Substitutions in a nanobody against a Mesorhizobium blue copper protein

The surface this nanobody covers is made of loops, on a blue (type 1) copper domain-containing protein from an unclassified Mesorhizobium. Phenylalanine, methionine, valine, leucine and prolines give the patch a hydrophobic character, with histidines and acidic and polar residues among them.

The target sequence is: MSNTVTVEIRNFAFHPARAEINPGDKVIWRNHDHMGHSALRQREPLFDTGVLLSGESSLPITFDAESDNEGFEYFCEPHPQMKGTVVSKSDK

The starting nanobody is: QVQLVESGGGLVQPGGSLRLSCAASRSLSDFSLMGWYRQAPGKERESVASHLYSGKAYYADSVKGRFTISRDNAKNTVYLQMNSLKPEDTAVYYCTTEYSNSKEQSWGQGTQVTVSS

In silico complex, binder last:
């Protein structure tokens, strides 16, 4: 029933930087850099992939809530200027 | 510019232990993430362990439960305790550092670990 969307981490950036999903979908993060990266959100809904070593993928994280158009913003904990957004909205 | 000097490598029998050290020329508080990578002959370099300055540690699946990363801030030194060593752990081990506001990653020269009978 739900889809799984992959966010690729490459060259100190999240791809896509703005991941558009439907409520109930899952997201995984996959790190292609030689450096450790993570996806951390410190506001509700909270999530933390933990540091993903080179070549690692996170466990799937489920997003049940809808977001507004600004989405659920997150950042890389070891590199806080690396930012991404998950936008959880029903298709029309 | 940071200098990283690894030590503690050597030849050890399977099941043995080694402790690797990485002395940094700067305070460890300057780094957001410190880590250990390894490269075996004919293989790509792979991550082994990492340590956020906040204290969280992360490990590759292949070393979980056997290796422990730690640090001593007073000595500007990061450690890798390697227990229950296997022949597949044979590699050159590199200490690395990362900065919170830069794409820079610093590497040491490496220390050889050989696990063989």
């Amino acid at each position: 029933m739900s889809n799984t969307v992959t966010v690729e981490i490459r060259n100190f950036a999240f791809h896509p930087a703005r991941a558009e999903i439907n409520p109930g979908d899952k997201v995984i993060w996959r790190n292609h850099d030689h450096m450790g990266h993570s996806a951390l959100r410190q506001r509700e809904p909270l999530f933390d992939t933990g540091v993903l070593l080179s070549g690692e993928s996170s466990l799937p994280i489920t997003f049940d809530a809808e977001s507004d158009n600004e989405g659920f913003e997150y950042f890389c904990e070891p590199h806080p200027q690396m930012k991404g957004t998950v936008v959880s909205k029903s298709d029309k | 510019q940071v200098q990283l000097v690894e030590s503690g490598g050597g030849l050890v029998q399977p099941g043995g232990s080694l402790r690797l050290s990485c002395a940094a020329s700067r305070s460890l508080s300057d780094f957001s993430l410190m880590g250990w990578y390894r490269q075996a002959p004919g293989k790509e370099r792979e991550s082994v362990a990492s340590h956020l300055y906040s204290g969280k540690a992360y490990y590759a699946d292949s070393v979980k439960g056997r290796f422990t990363i730690s640090r001593d801030n007073a000595k500007n030194t990061v450690y890798l305790q390697m227990n229950s060593l296997k022949p597949e752990d044979t590699a050159v081990y590199y200490c690395t550092t990362e900065y919170s506001n830069s794409k820079e990653q610093s590497w040491g020269q490496g220390t050889q670990v050989t696990v063989s009978s």

Numbering runs sequentially along each chain and follows no antibody scheme. All structures and outcomes here come from computer predictions assessed at the interface, not from measurement. Each mutant is compared with the template, the best design so far, which changes only when a mutant improves on it.

The first mutant, E98R/S100W in CDR3, is predicted to bind much more weakly than the starting design. The binder's Glu98 lies against target Met35 and hydrogen-bonds to target His79 and the Gly36 backbone, while its Ser100 only grazes target Pro78, His79 and Pro80. The mutant cannot be placed reliably. A long, positive arginine probably cannot replace the glutamate's interactions, though the tryptophan may share the blame.

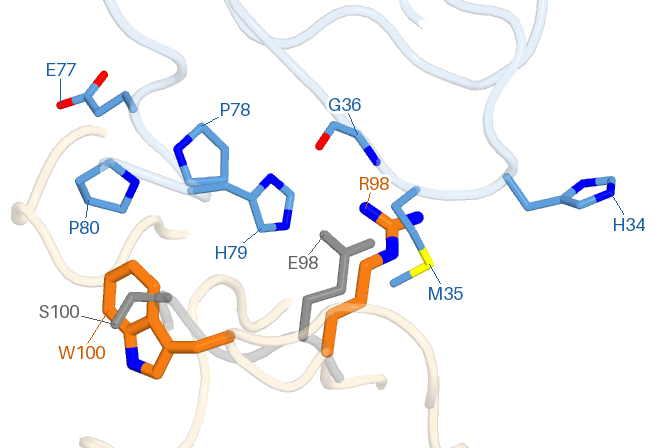
E98R/S100W is shown with old side chains in gray, new ones in orange and target residues, including Met35, Pro78 and His79, in blue. Only one of the repeated predictions is pictured each time, with dashes for its possible hydrogen bonds; some don't hold up in repeat predictions, and the text doesn't count them.

L33E, in CDR1, is strongly disfavored by the calculation. The binder's Leu33 rests on target Gly36 and Pro78, and the glutamate's position is uncertain. Putting a charge into this nonpolar contact plausibly costs more than it returns in this template.

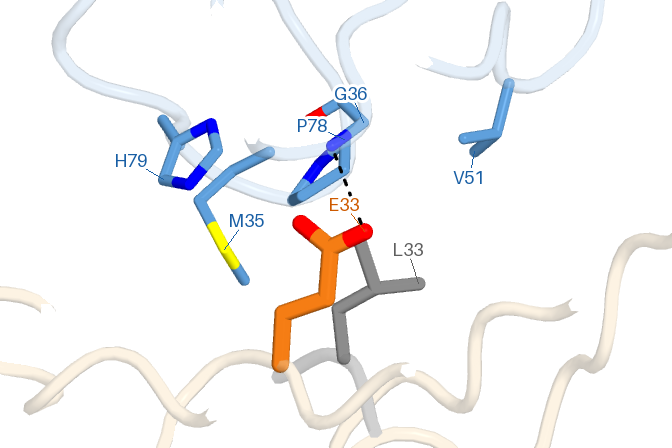
L33E is shown near target Met35, Gly36 and Pro78.

S100W alone is predicted to bind more weakly. The serine's light contact with the target's Pro78 loop gives way to an uncertain arrangement, perhaps because the large ring is hard to accommodate in these surroundings. The loss is smaller than with E98R/S100W, suggesting that the arginine does harm of its own.

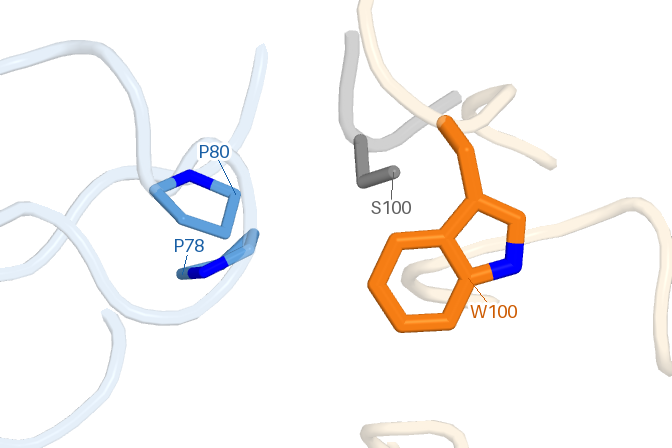
S100W is shown beside target Pro78 and Pro80.

The CDR3 pair E98S/Q105I is predicted to bind more tightly and becomes the template. The binder's Ser98 keeps the contact with target Met35 and the hydrogen bond to His79, giving up the bond to Gly36. Its Ile105 reaches target Phe12 as well as Met35, where glutamine met only Met35. Nonpolar cover for these hydrophobic residues may help, as may removing a charge, but the two substitutions cannot be separated. Elsewhere, framework Tyr37 gains a hydrogen bond to the target's Met35 backbone, while binder Ser47 loses its bond to target Ser54 and binder Lys56 its salt bridge to target Glu77.

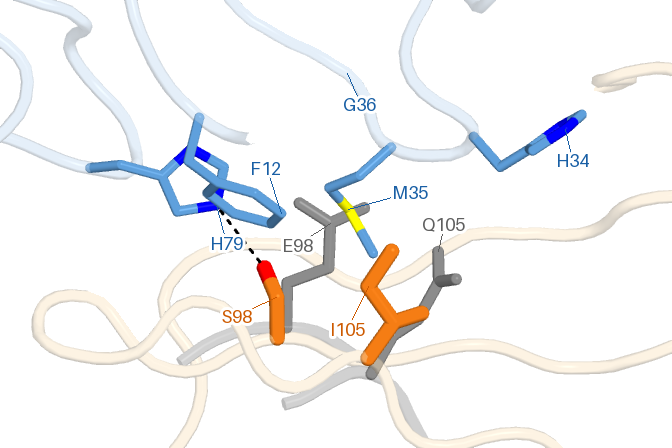
E98S/Q105I is shown with target Phe12, Met35 and His79.

The calculation strongly disfavors Y59H/S102N, in CDR2 and CDR3. Both before and after, binder position 59 just brushes target Leu53 and Glu56, and position 102 just brushes target Phe12. The contacts do not explain the loss.

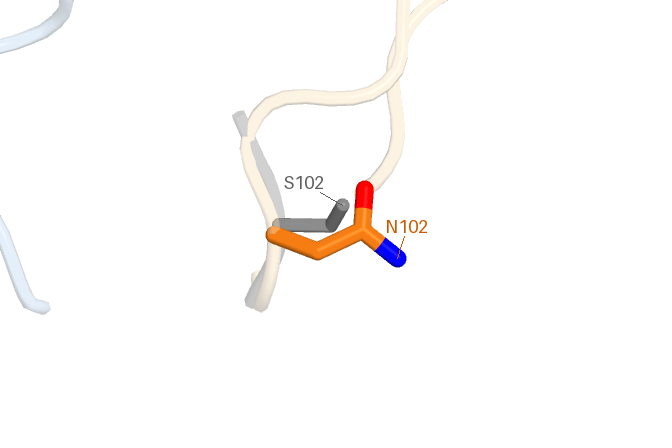
S102N is shown, with no target residue close enough to be drawn.

S32G/S100W, in CDR1 and CDR3, is favored by the calculation, and both substitutions are carried forward. The binder's Ser32 sits against target Pro78 and hydrogen-bonds to its backbone, whereas glycine hardly reaches it. Binder Trp100 now lies on that proline, a common partner for aromatic rings, and binder Leu33 and Leu52 gain contacts with target Val51 and Glu77, respectively. Since S100W alone is disfavored in the starting design, the glycine or the earlier CDR3 substitutions may make room for the ring.

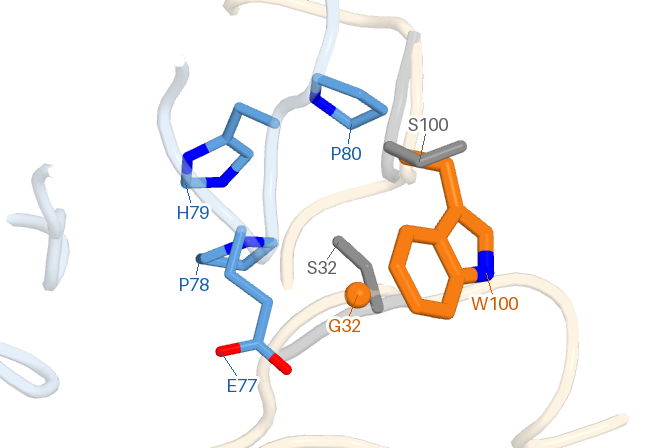
S32G/S100W is shown along the target loop from Glu77 to Pro80.

With Y58W/T97R, predicted binding is much weaker. Tyr58 in CDR2 covers target Gly50 and Val51, while Thr97 in CDR3 has only a marginal contact with target Met35. Both replacements are bulkier and either could disturb the fit, but the modelled complex is too uncertain to say.

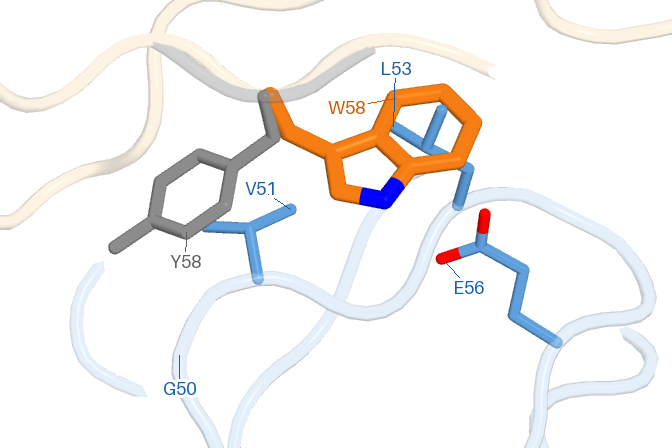
Y58W is laid onto the earlier design's pose, near target Gly50, Val51 and Leu53.

W100K/N101Q is heavily disfavored by the calculation, and no dependable binding geometry emerges. The binder's Asn101 scarcely meets target Gln81, so the more obvious loss is the tryptophan ring on target Pro78. A flexible, charged lysine is probably a poor substitute, although its effect is not isolated.

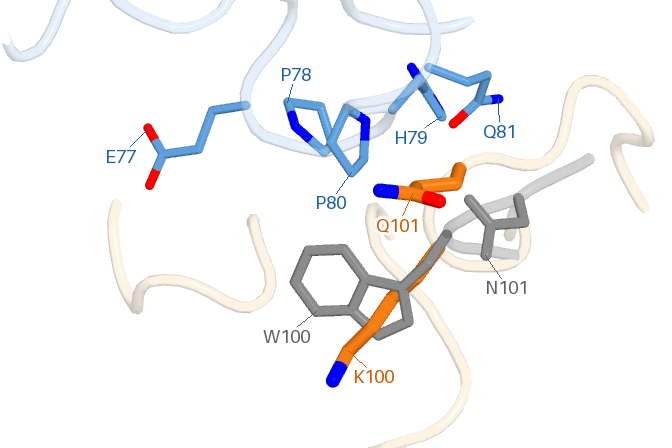
W100K/N101Q is laid onto the earlier design's pose, beside target Pro78, Pro80 and Gln81.

G32S/K103P is predicted to bind far more weakly. The binder's restored Ser32 recovers its hydrogen bond to target Pro78, but its Trp100 shifts from that proline to target Pro80. Binder Leu52 also loses target Val51, and binder Tyr37 loses target Ser54. In CDR3, Pro103 contacts target Phe12 as the lysine does. Regaining a hydrogen bond evidently does not guarantee a better interface.

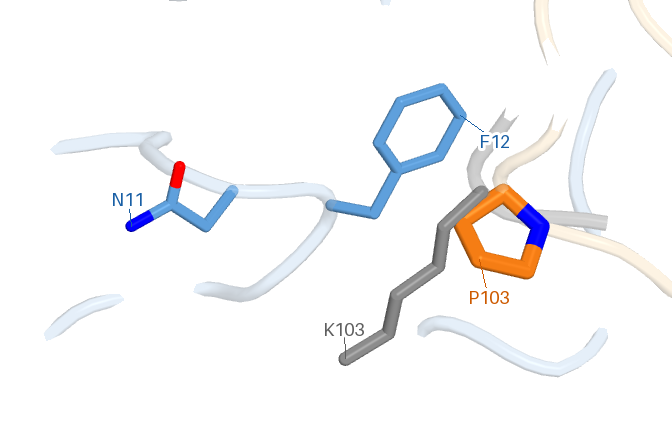
K103P is shown next to target Asn11 and Phe12.

K103P by itself also gives much weaker predicted binding, so the proline could account for the previous result. Contact with target Phe12 persists, and the only loss is between binder Tyr37 and target Ser54, which seems too little to explain the drop. Proline may restrict the CDR3 backbone in a way this template tolerates poorly.

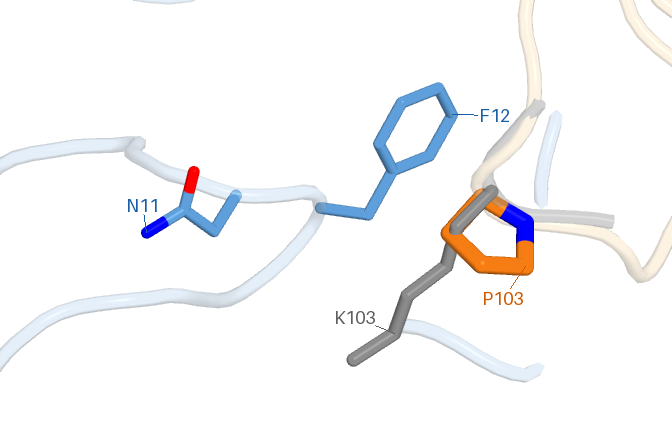
The single substitution K103P is shown with target Asn11 and Phe12.

L33D/T97R is strongly disfavored by the calculation. The binder's Leu33 now nestles among target Met35, Gly36, Val51 and Pro78, and a short, charged aspartate is unlikely to fill that space well. The mutant has no reliable placement, however, and T97R, present in another heavily disfavored pair, may contribute.

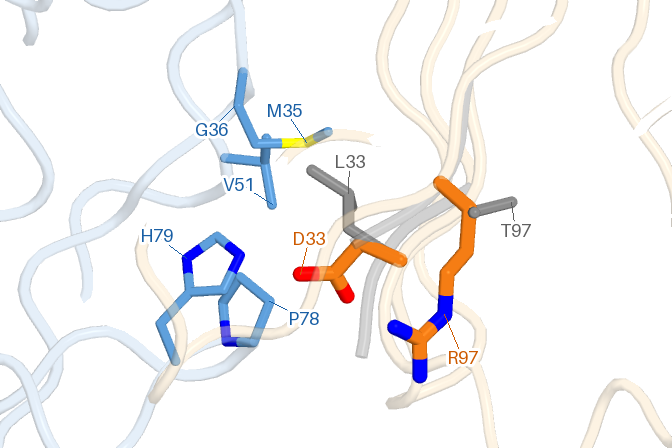
L33D/T97R is laid onto the earlier design's pose, among target Met35, Gly36, Val51 and Pro78.

The CDR2 mutant L52Y/Y58L is expected to bind much more weakly. The binder's Leu52 fits against target Val51, Glu77 and Pro78, and its Tyr58 against target Gly50 and Val51. The new contacts cannot be assigned with confidence, but exchanging a branched side chain and a flat ring leaves the composition unchanged, so shape probably matters at one or both positions.

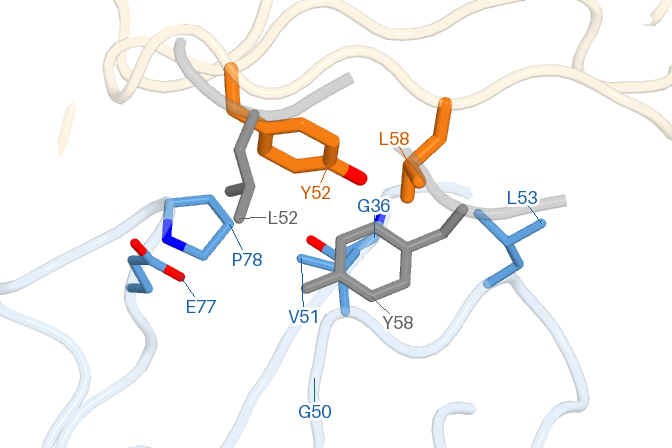
L52Y/Y58L is shown with target Gly50, Val51, Glu77 and Pro78.

L33E, made on the current template, is predicted to bind more tightly and is kept. The binder's Glu33 gives up the leucine's contacts with target Val51 and Pro78, stays against Met35 and Gly36, and adds a hydrogen bond to the Gly36 backbone. Binder Lys56, Trp100 and framework Trp107 gain packing against target Glu77, Pro80 and His34, respectively. The same substitution is strongly disfavored in the starting design, where binder Glu98 already bonds to target Gly36. A reasonable inference is that E98S frees that backbone and removes a repelling charge, though the other intervening substitutions may matter too.

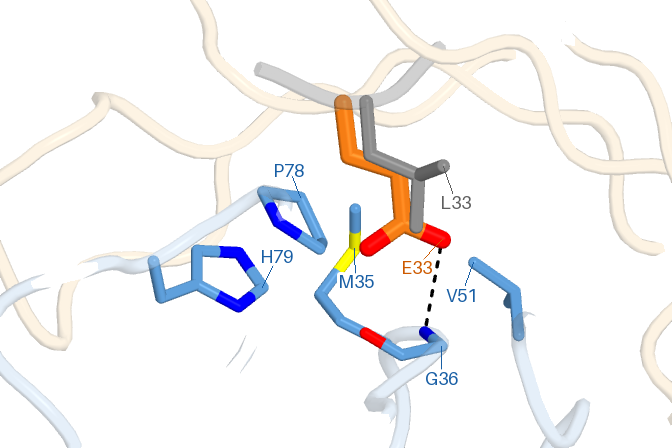
L33E is shown among target Met35, Gly36, Val51 and Pro78.

The reversion I105Q weakens predicted binding. The binder's Ile105 now touches target Phe12, His34 and Met35, while glutamine retains only Met35. This isolates a contribution from the isoleucine, most likely its nonpolar packing, which a new contact between binder Thr96 and target Met35 does not make up for.

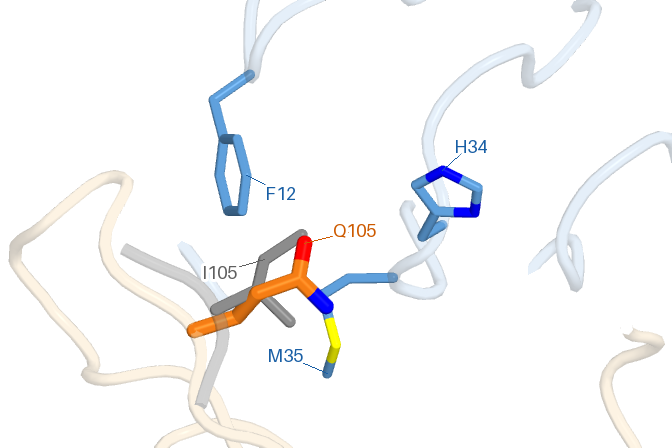
I105Q is shown against target Phe12, His34 and Met35.

N101D/S102R leaves predicted binding about the same, and the template stands. The binder's Asp101 loosens the asparagine's contact with target Gln81, its Arg102 stays at the fringe of target Phe12 as the serine does, and its Thr96 picks up target Met35. These CDR3 positions appear peripheral enough to accept this pair of charges.

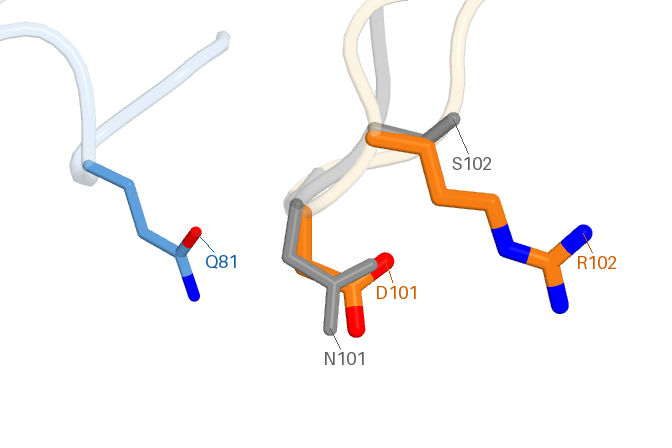
N101D/S102R is shown near target Gln81.

For G32I/L52A, the calculation predicts far weaker binding and gives no trustworthy arrangement. Isoleucine adds bulk where the binder's Gly32 skirts target Pro78, and alanine removes most of the side chain with which binder Leu52 meets target Val51, Glu77 and Pro78. Crowding, a cavity or both could be responsible.

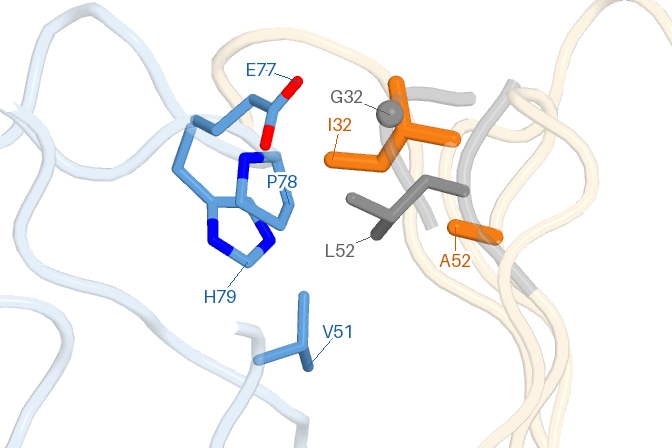
G32I/L52A is shown with target Val51, Glu77 and Pro78.

K103P, on the template carrying L33E, makes no appreciable difference to predicted binding and is not adopted. Lysine and proline both rest on target Phe12. The earlier penalty therefore seems to depend on the surrounding design, in a way the contacts do not reveal.

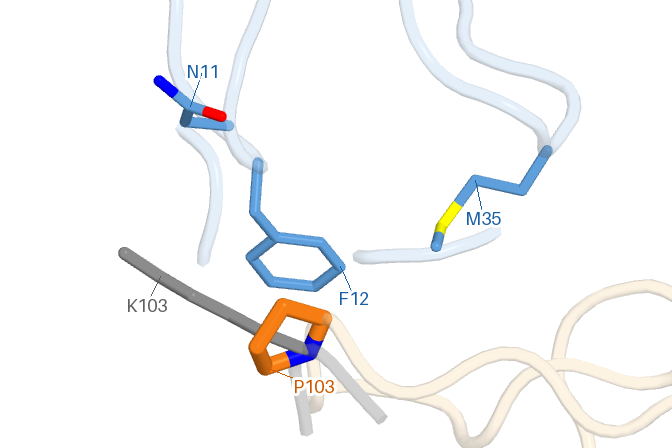
K103P is shown alongside target Asn11, Phe12 and Met35.

The best design overall is S32G/L33E/E98S/S100W/Q105I. It has a confidently modelled interface and is predicted to bind much more tightly than the starting nanobody.

Its sequence is: QVQLVESGGGLVQPGGSLRLSCAASRSLSDFGEMGWYRQAPGKERESVASHLYSGKAYYADSVKGRFTISRDNAKNTVYLQMNSLKPEDTAVYYCTTSYWNSKEISWGQGTQVTVSS

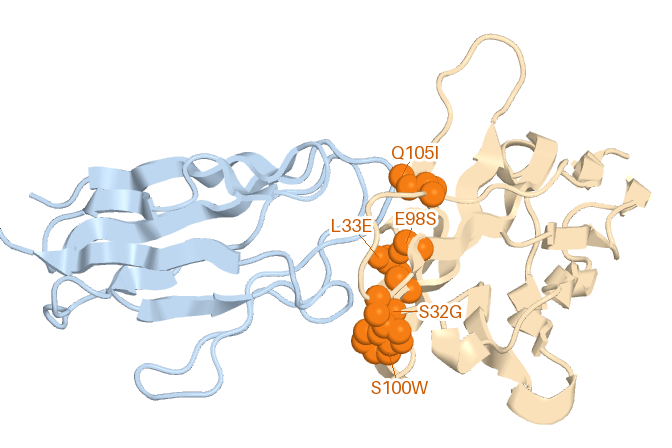
The whole final complex is shown with the target in pale blue, the binder in pale orange and the side chains that differ from the start as orange spheres.

The predictions favor a binder that covers this target's exposed hydrophobic residues and hydrogen-bonds to the loops that carry them. In CDR3, that means a nonpolar isoleucine at 105 over target Phe12, His34 and Met35, and an aromatic ring at 100 on target Pro78 and Pro80, accompanied by glycine at CDR1 position 32. A small serine at binder position 98 bonds to target His79, and in that setting glutamate at 33 is favored for the target's Gly36 backbone. The retained binder residues complete the interface: Tyr37 bonds to the backbone of target His34 and Met35, aliphatic Leu52 and aromatic Tyr58 cover target Val51, and positive Lys56 pairs with target Asp48 and Glu77.

The predictions argue against glutamates at both 33 and 98 in the binder, and against glutamine at 105. On the less direct evidence of paired substitutions, they also discourage arginine at 97 or 98, lysine at 100, bulk at 32, reshaping 52 and 58, and Y59H/S102N. Proline at 103 is neutral at best. Several of these preferences depend on the rest of the binder, so a substitution disfavored in one template is worth testing again once its neighbors have changed.